The binder covers a mostly helical surface of a glycosyltransferase family 2 protein from Ruminococcus, where hydrophobic and polar side chains lie side by side and spread into the neighbouring loops. All structures and outcomes here are computed rather than measured, with effects on binding predicted from modelled interfaces.

Target sequence: MIKAEKSNSLITVIISVYNVENNISHCIESVLKQTYKSLEILIIDDGSTDNSYNICQKYADKDKRIKVIHQTNQGIATVRNAGIKLAKGNYIFWIDSDDYIKENIIEKLYENLIKCDADISICDFIKGSETDYIFPDSNNIAVECFDNKRGLELIYKNDHYSFIMAASWAKLIKKDLYNGLQYPDGKIFEDIYMSHHLINKCKKIVFTNEVMYYYYQWPESILGK

Starting minibinder: MKLREIFRLFLAFVLSRSNLRNFYEFLKEFFNGKGKVDDEEFLKLLDQIEKLFKVLDDDDLDASEIVEESDEFVDDLQEFVDKFDEEE

Folding the sequences together gives this model.
């Protein structure tokens, strides 16, 4: 089915970069090795003062799917809004520059999105502070489709679902859901605002318990990010 | 540490009912220890959290009503943090 199907849907991967020279190579390489090939990769460097920008540019020189945007520091909401505006793909996939992903996450998310006729496709994640975590083969995979009201209720169900539903990452999101929406600049809960509004615009959402996203916890960070 | 950072840490992506209740109790204890924050604004924020709980328990409300209440909650949080951080 998916293996025999020629993919003609472009997916835009958006990577926000600010002073992540030690992690950004692993993040980018996990995107480059994706089994889903029809990718545009937007790297938005928000005025890094370390080697991050030079590292990103070196990857762009080797892979034509990568476009690097370099700007003065303006904060995450501005970066995300710029990424959405520049994206040419039908779907958005966010990844934080200190995280990395399983080689088939985008293919699996796309497959589930099509099978459920969903507007957003979500997978599970794991937290860790290891720099060399290896995703195991998954067993007992479940896939669940639900509507926007159930999606909103899940934000409040428990800590794990709250994280899954509210985060920008580990999701394949139809780009046109962002029409008329912007990440609010100057607000401290911009992801909570956006997740509620995106979910509300959905008819269907699909979730799989397959762990395919590694959420890296910096040892010196109060919150891990 | 500023209040906005404390609130961001407490409510990162985690709005579970148990975490919101812990946040509610934190606010009550914080005010009892401070005495500097306007009681009206404190009570407004507590009322907004209680209203959010009620909306989440109402099986008859649609998705748009849930979003509207969440927006009001986030707005009230932002106003509270902005005012309190200015006073610090």
């Amino acid at each position: 089915m998916i293996k025999a199907e020629k993919s003609n849907s472009l997916i835009t991967v958006i990577i926000s970069v600010y002073n992540v020279e030690n992690n950004i190579s692993h993040c980018i390489e996990s995107v480059l090795k994706q089994t889903y090939k029809s990718l545009e990769i937007l790297i938005i460097d928000d005025g890094s003062t370390d080697n991050s920008y030079n590292i990103c540019q070196k990857y762009a020189d080797k892979d034509k799917r990568i476009k690097v945007i370099h700007q003065t520091n303006q904060g995450i909401a501005t970066v995300r809004n710029a990424g959405i505006k520049l994206a040419k793909g039908n779907y958005i996939f966010w990844i934080d520059s200190d995280d990395y992903i399983k080689e088939n996450i985008i293919e699996k998310l796309y497959e589930n999105l099509i099978k459920c006729d969903a507007d957003i496709s979500i997978c599970d994640f794991i937290k860790g502070s290891e720099t060399d975590y290896i995703f195991p083969d998954s067993n007992n995979i479940a896939v669940e489709c639900f509507d926007n009201k159930r999606g909103l209720e899940l934000i409040y169900k428990n800590d794990h679902y709250s994280f899954i539903m509210a985060a920008s990452w580990a999701k394949l999101i139809k780009k046109d859901l962002y029409n008329g929406l912007q990440y609010p600049d100057g607000k401290i809960f911009e992801d909570i605002y956006m997740s509620h509004h995106l979910i509300n615009k959905c008819k269907k959402i699909v979730f799989t318990n397959e762990v395919m996203y590694y959420y890296y916890q910096w040892p010196e960070s109060i919150l891990g990010k | 540490m500023k209040l906005r950072e404390i609130f961001r840490l407490f409510l990162a992506f985690v709005l579970s009912r148990s975490n919101l209740r812990n946040f509610y109790e934190f606010l009550k204890e914080f005010f009892n220890g401070k005495g500097k924050v306007d009681d009206e604004e404190f009570l407004k924020l507590l009322d907004q959290i209680e209203k959010l709980f009620k909306v989440l328990d109402d099986d008859d409300l649609d998705a748009s009503e849930i979003v509207e209440e969440s927006d009001e909650f986030v707005d009230d949080l932002q106003e509270f943090v902005d005012k309190f951080d200015e006073e610090e």

The binder has 88 residues, so any higher residue number belongs to the target. Each variant is made from the baseline, the best design so far, and its replacements are carried forward only if it improves on that design.

Ile66, in binder helix 4, rests against target Leu152. Does tryptophan in place of Ile66 make this a weaker binder?

Prediction: Yes, far weaker. No reliable bound arrangement emerges, perhaps because the bulky indole cannot fit where isoleucine sits.

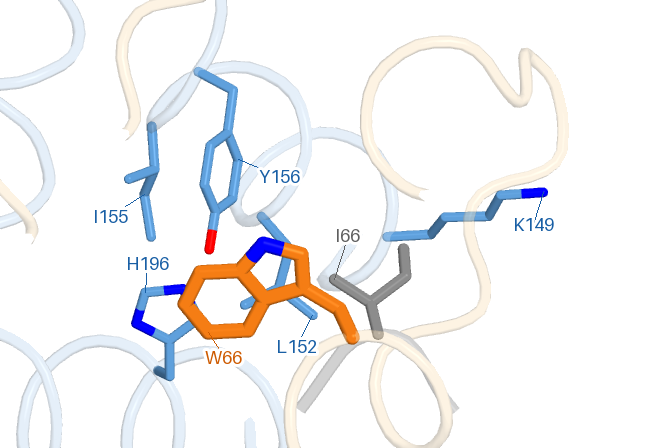
Tryptophan (orange) in place of Ile66 (gray), overlaid on the baseline pose near target Lys149, Leu152 and Tyr156 (blue). Here and below, any dashes link polar atoms that lie close in one sampled model; the text counts only contacts that most of the models share.

Leu9, in binder helix 1, has no consistent target contact. Would arginine in place of Leu9 leave the design binding any differently from the baseline?

Prediction: Yes, more weakly. The binder's placement becomes uncertain, which the contacts do not explain.

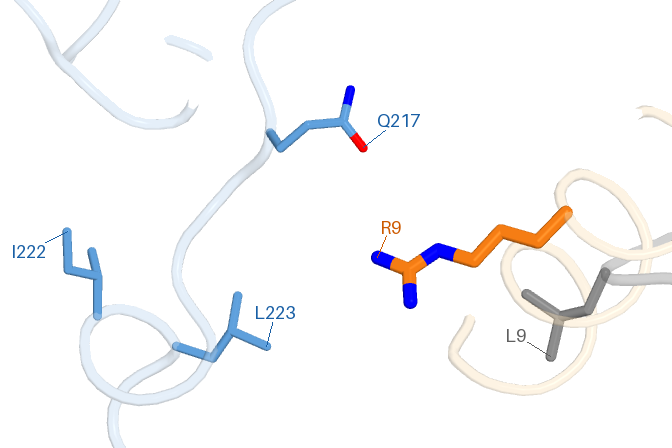
Arginine in place of Leu9, with target Gln217, Ile222 and Leu223.

The backbone of binder loop residue Asp59 hydrogen-bonds to target Lys149. Is tryptophan in place of Asp59 favourable or unfavourable for binding?

Prediction: Strongly unfavourable. The complex has no dependable geometry. A small acidic residue may suit this loop beside a lysine better than a large ring does.

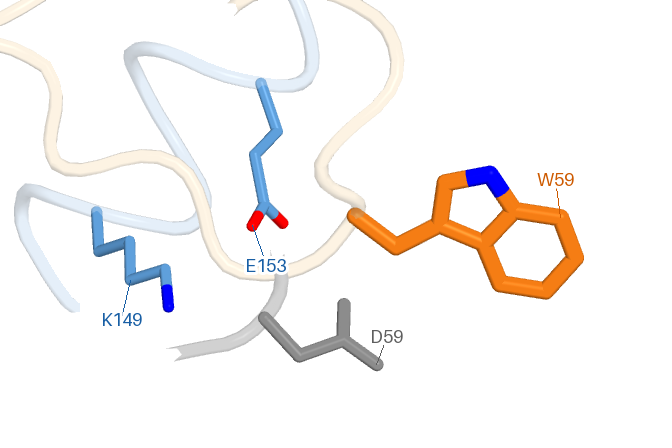
Tryptophan in place of Asp59, overlaid on the baseline pose near target Lys149 and Glu153.

Consider phenylalanine in place of Ser70, a helix 4 residue touching target His196. Does it raise, lower or preserve binding?

Prediction: It raises binding, and this variant becomes the baseline. The ring reaches target Ile192 and Tyr193 as well as His196, probably filling space that serine leaves empty. The binder shifts, gaining a hydrogen bond from its Asp58 backbone to target Lys149, while its Arg8 and Phe13 lose packing contacts.

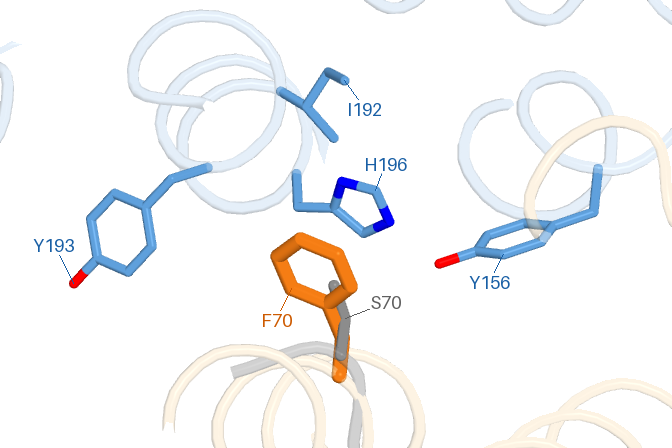
Phenylalanine in place of Ser70, with target Ile192, Tyr193 and His196.

Binder Ile66 now lies against target Lys149 and Leu152. Does tyrosine in place of Ile66 strengthen the binder's hold?

Prediction: No, binding gets much weaker. As with tryptophan, no convincing complex forms, suggesting that this site lacks room for a large aromatic ring.

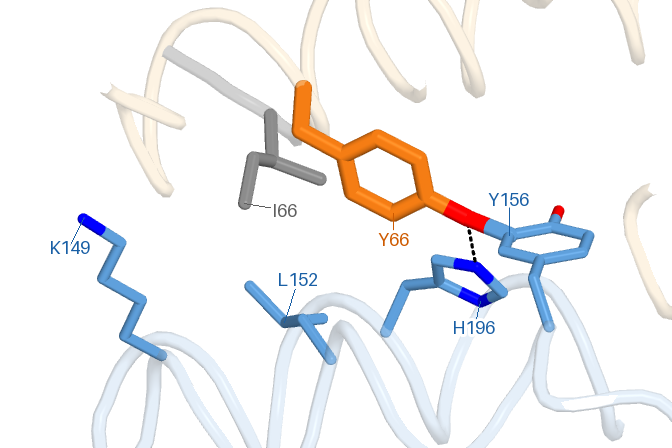
Tyrosine in place of Ile66, with target Lys149, Leu152 and Tyr156.

Binder Phe70 covers target Ile192, Tyr193 and His196. Is binding impaired by asparagine in place of Phe70?

Prediction: Yes, severely. The binder finds no well-defined position. Serine and asparagine both trail phenylalanine, so this patch appears to prefer a large nonpolar partner.

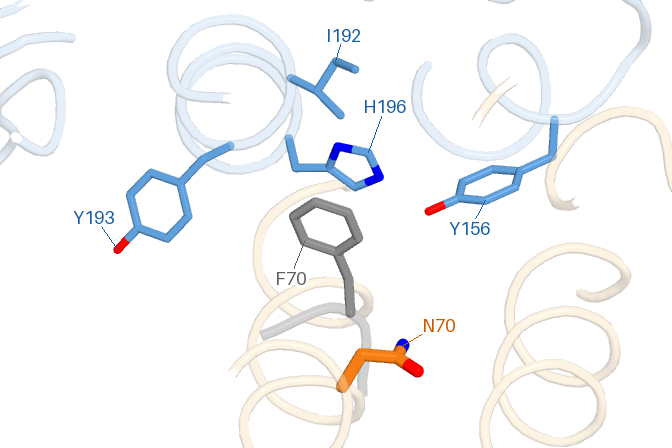
Asparagine in place of Phe70, overlaid on the baseline pose near target Ile192, Tyr193 and His196.

Leu56, in binder helix 3, touches target Tyr156, and the loop backbone at Asp58 bonds to target Lys149. Do arginine in place of Leu56 and asparagine in place of Asp58 make this a weaker binder?

Prediction: Yes, weaker. Arg56 still meets Tyr156, but Asn58 has no lasting contact, and the binder moves, breaking the hydrogen bonds between its Ser64 and target Asn200. Those losses may explain the result, though neither replacement can be singled out.

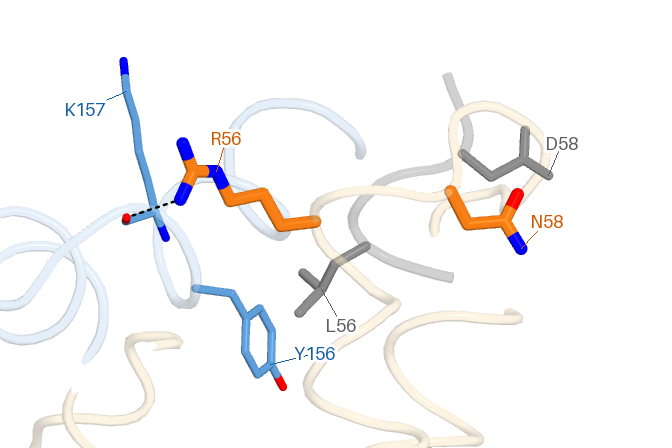
Arginine in place of Leu56 and asparagine in place of Asp58, with the baseline overlaid on the new pose near target Tyr156 and Lys157.

Ala63, in binder helix 4, sits against target Asn148 and Lys149. Would threonine in place of Ala63 change binding?

Prediction: Yes, it weakens. Threonine adds contact with target Leu152 and a hydrogen bond to Asn200, but the pose changes and binder Asp58 and Ser64 lose their hydrogen bonds. The larger side chain seems to displace more than it contributes.

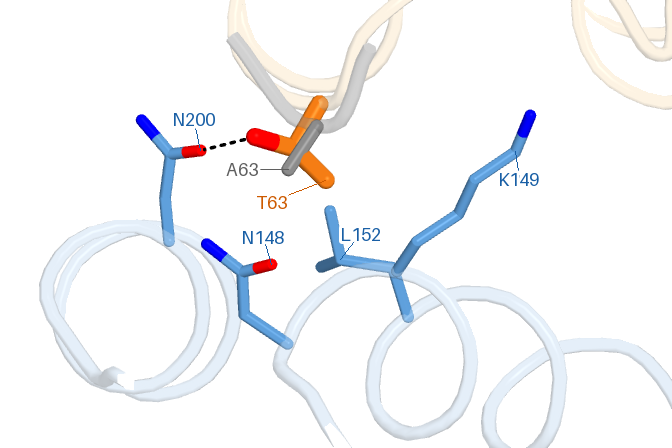
Threonine in place of Ala63, with target Asn148, Lys149, Leu152 and Asn200.

Binder loop residue Leu15 has no persistent target contact in the current baseline. Is phenylalanine in place of Leu15 favourable or unfavourable?

Prediction: Favourable, and it joins the baseline. Phe15 nestles against target Tyr156 and Ile192, plausibly burying more hydrophobic surface, and its backbone hydrogen-bonds to Ser162. As the binder resettles, its Phe7, Phe13 and Val14 pick up target Ile188, Phe163 and Asp159, respectively.

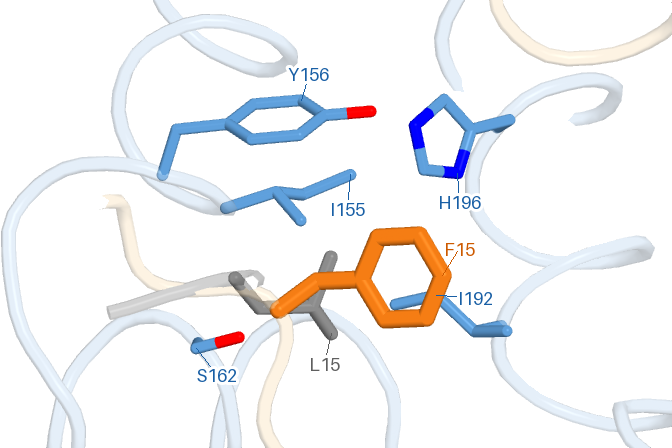
Phenylalanine in place of Leu15, with target Tyr156, Ser162 and Ile192.

In binder helix 4, Val67 touches target Leu152, His196, His197 and Asn200, while Asp71 hydrogen-bonds to His197. Consider alanine in place of Val67 with asparagine in place of Asp71. Does the pair raise, lower or preserve binding?

Prediction: It lowers binding sharply. Ala67 reaches only Asn200, while Asn71 keeps the hydrogen bond and leans on Tyr193 and His197. Binder Phe15 and Phe70 each lose a tyrosine contact. Lost packing is a plausible cause, but its effect cannot be separated from that of the lost charge.

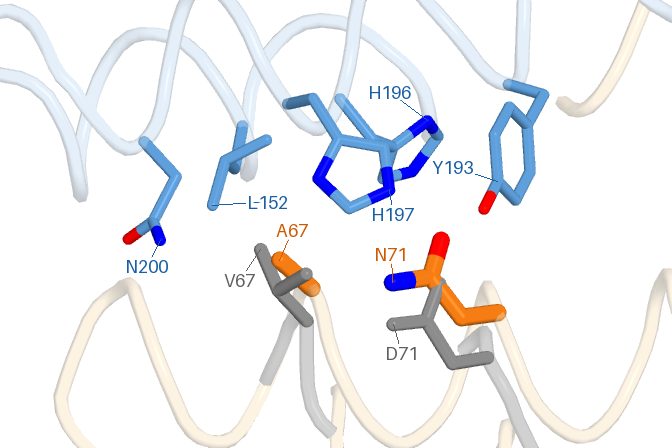
Alanine in place of Val67 and asparagine in place of Asp71, with target Leu152, Tyr193, His197 and Asn200.

Gln78, in binder helix 4, hydrogen-bonds to the backbone of target Ile188. Does asparagine in place of Gln78 strengthen the hold?

Prediction: No, binding stays roughly level, and the baseline stands. The shorter amide touches target Lys187 and makes the same hydrogen bond, which probably explains the tolerance.

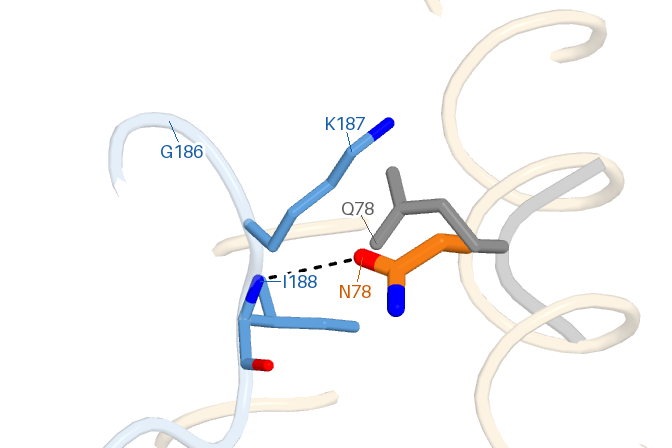
Asparagine in place of Gln78, with target Gly186, Lys187 and Ile188.

Phe7, in binder helix 1, rests on target Ile188, whose backbone bonds to binder Gln78. Is binding impaired by valine in place of Phe7 together with asparagine in place of Gln78?

Prediction: Not at all; it is enhanced, and both replacements are kept. Val7 touches target Ile188 and Phe189, Asn78 behaves as before, and binder Val81 gains contact with Ile188. Since Asn78 alone looks neutral, the gain probably comes from a closer fit of valine, by itself or in combination with Asn78.

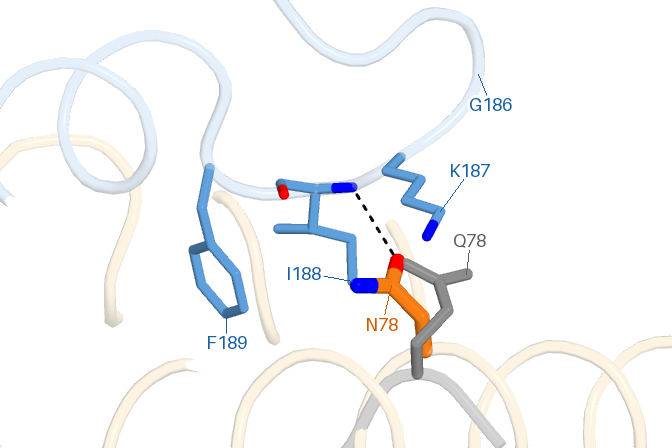
Asparagine in place of Gln78 in the paired variant, with target Lys187, Ile188 and Phe189.

Binder loop residue Ser16 touches target Asn158 and hydrogen-bonds to Asp159 and, through its backbone, Ser162. Does threonine in place of Ser16 make this a weaker binder?

Prediction: Yes, weaker. Thr16 meets Tyr156 and Asn158 but makes neither hydrogen bond. Its extra methyl group may push the loop out of alignment.

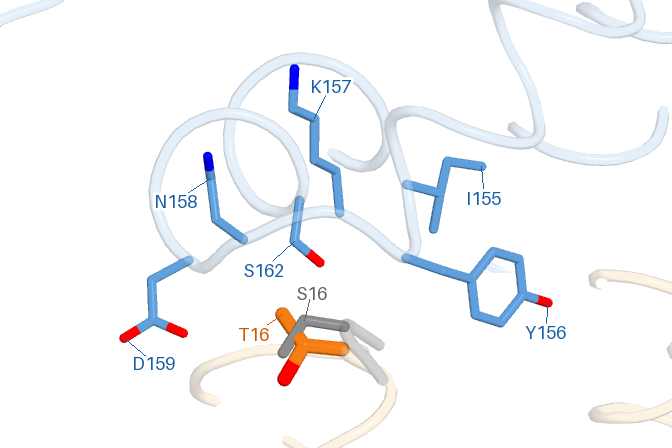
Threonine in place of Ser16, with target Tyr156, Asn158, Asp159 and Ser162.

Arg4, in binder helix 1, lies against target Ile188. Would lysine in place of Arg4 leave the design binding any differently?

Prediction: No, essentially no differently, so arginine stays. Lysine keeps that contact and adds a hydrogen bond to the backbone of target Gly186. Either long, basic side chain seems adequate.

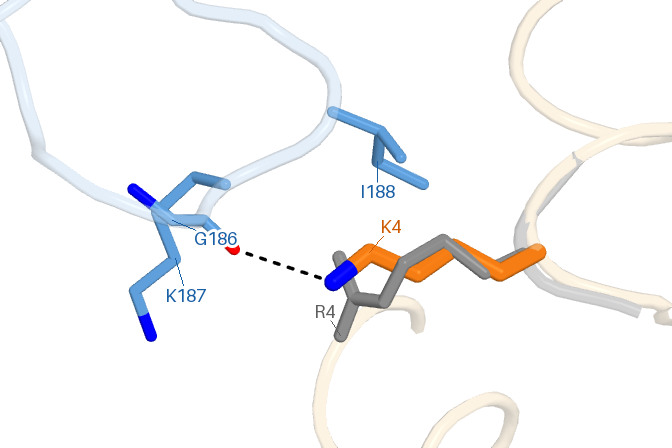
Lysine in place of Arg4, with target Gly186, Lys187 and Ile188.

Binder Phe15 now touches target Tyr156, Phe189 and Ile192, with a backbone hydrogen bond to Ser162. Is leucine in place of Phe15 favourable or unfavourable?

Prediction: Unfavourable. Leucine keeps every partner except Phe189, which binder Phe73 picks up. The broader aromatic side chain again appears to fill this site better.

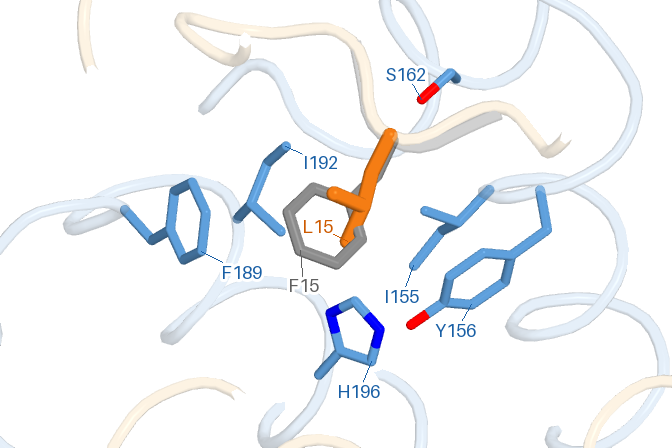
Leucine in place of Phe15, with target Tyr156, Phe189 and Ile192.

Consider aspartate in place of Ser16, the binder residue that touches target Asn158 and bonds to Asp159 and Ser162. Does it raise, lower or preserve binding?

Prediction: It lowers binding. Asp16 contacts Tyr156 and Asn158 and bonds to the Asp159 backbone, but the Ser162 bond disappears. Repulsion from Asp159 may contribute, although neutral threonine also falls short, pointing to size as a shared problem.

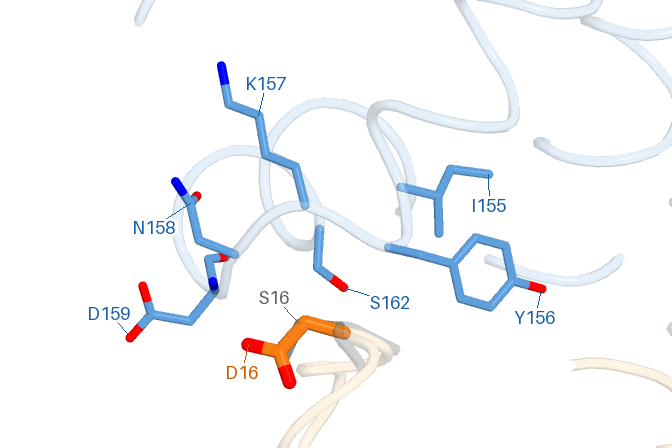
Aspartate in place of Ser16, with target Asn158, Asp159 and Ser162.

Binder loop residue Phe13 leans on target Phe163 and Asp191. Does valine in place of Phe13 strengthen the hold?

Prediction: No, binding stays about where it is, and phenylalanine is retained. Valine keeps only Phe163, suggesting that the Asp191 contact adds little.

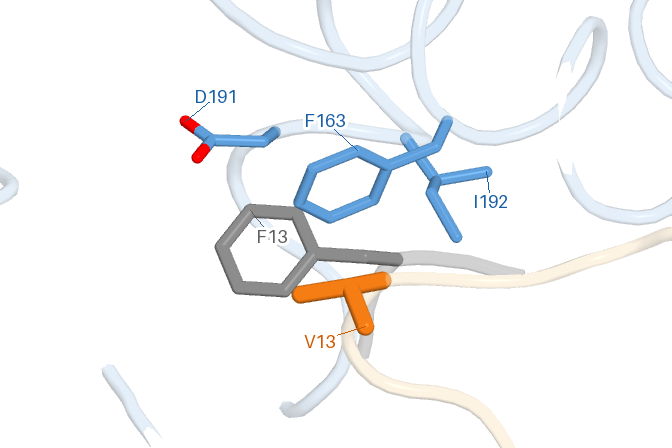
Valine in place of Phe13, with target Phe163, Asp191 and Ile192.

The best design overall carries valine in place of Phe7, phenylalanine in place of both Leu15 and Ser70, and asparagine in place of Gln78. Its interface is modelled with confidence, and it is predicted to bind far better than the starting design.

Final sequence: MKLREIVRLFLAFVFSRSNLRNFYEFLKEFFNGKGKVDDEEFLKLLDQIEKLFKVLDDDDLDASEIVEEFDEFVDDLNEFVDKFDEEE

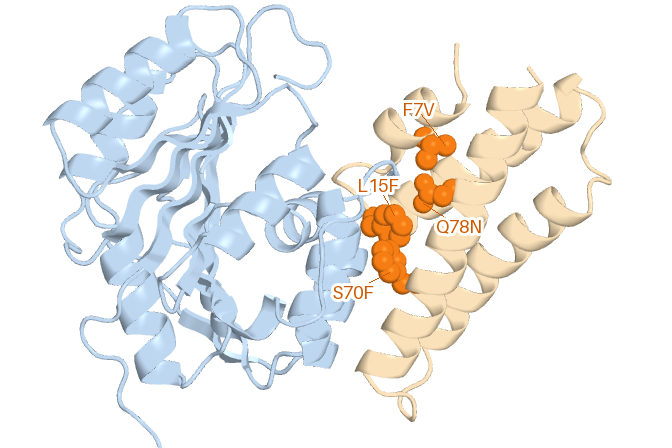
The whole final complex, with the target pale blue, the binder pale orange and the replaced side chains as orange spheres.

For this target, the predictions favour phenylalanine at binder positions 15 and 70, together covering target Tyr156, Phe189, Ile192, Tyr193 and His196. Around these rings they favour compact side chains: Val7 against target Ile188 and Phe189, and Ala63, Ile66 and Val67 against the surface around target Lys149, Leu152 and Asn200. Serine suits position 16, where it hydrogen-bonds to target Asp159 and Ser162. Positions 4, 13 and 78 tolerate the basic, hydrophobic and amide alternatives tried, respectively.

The predictions disfavour large aromatics at binder positions 59 and 66, small polar residues at 70, arginine at 9, and added bulk at 16 or 63, as well as the paired replacements tried at 56 and 58 and at 67 and 71.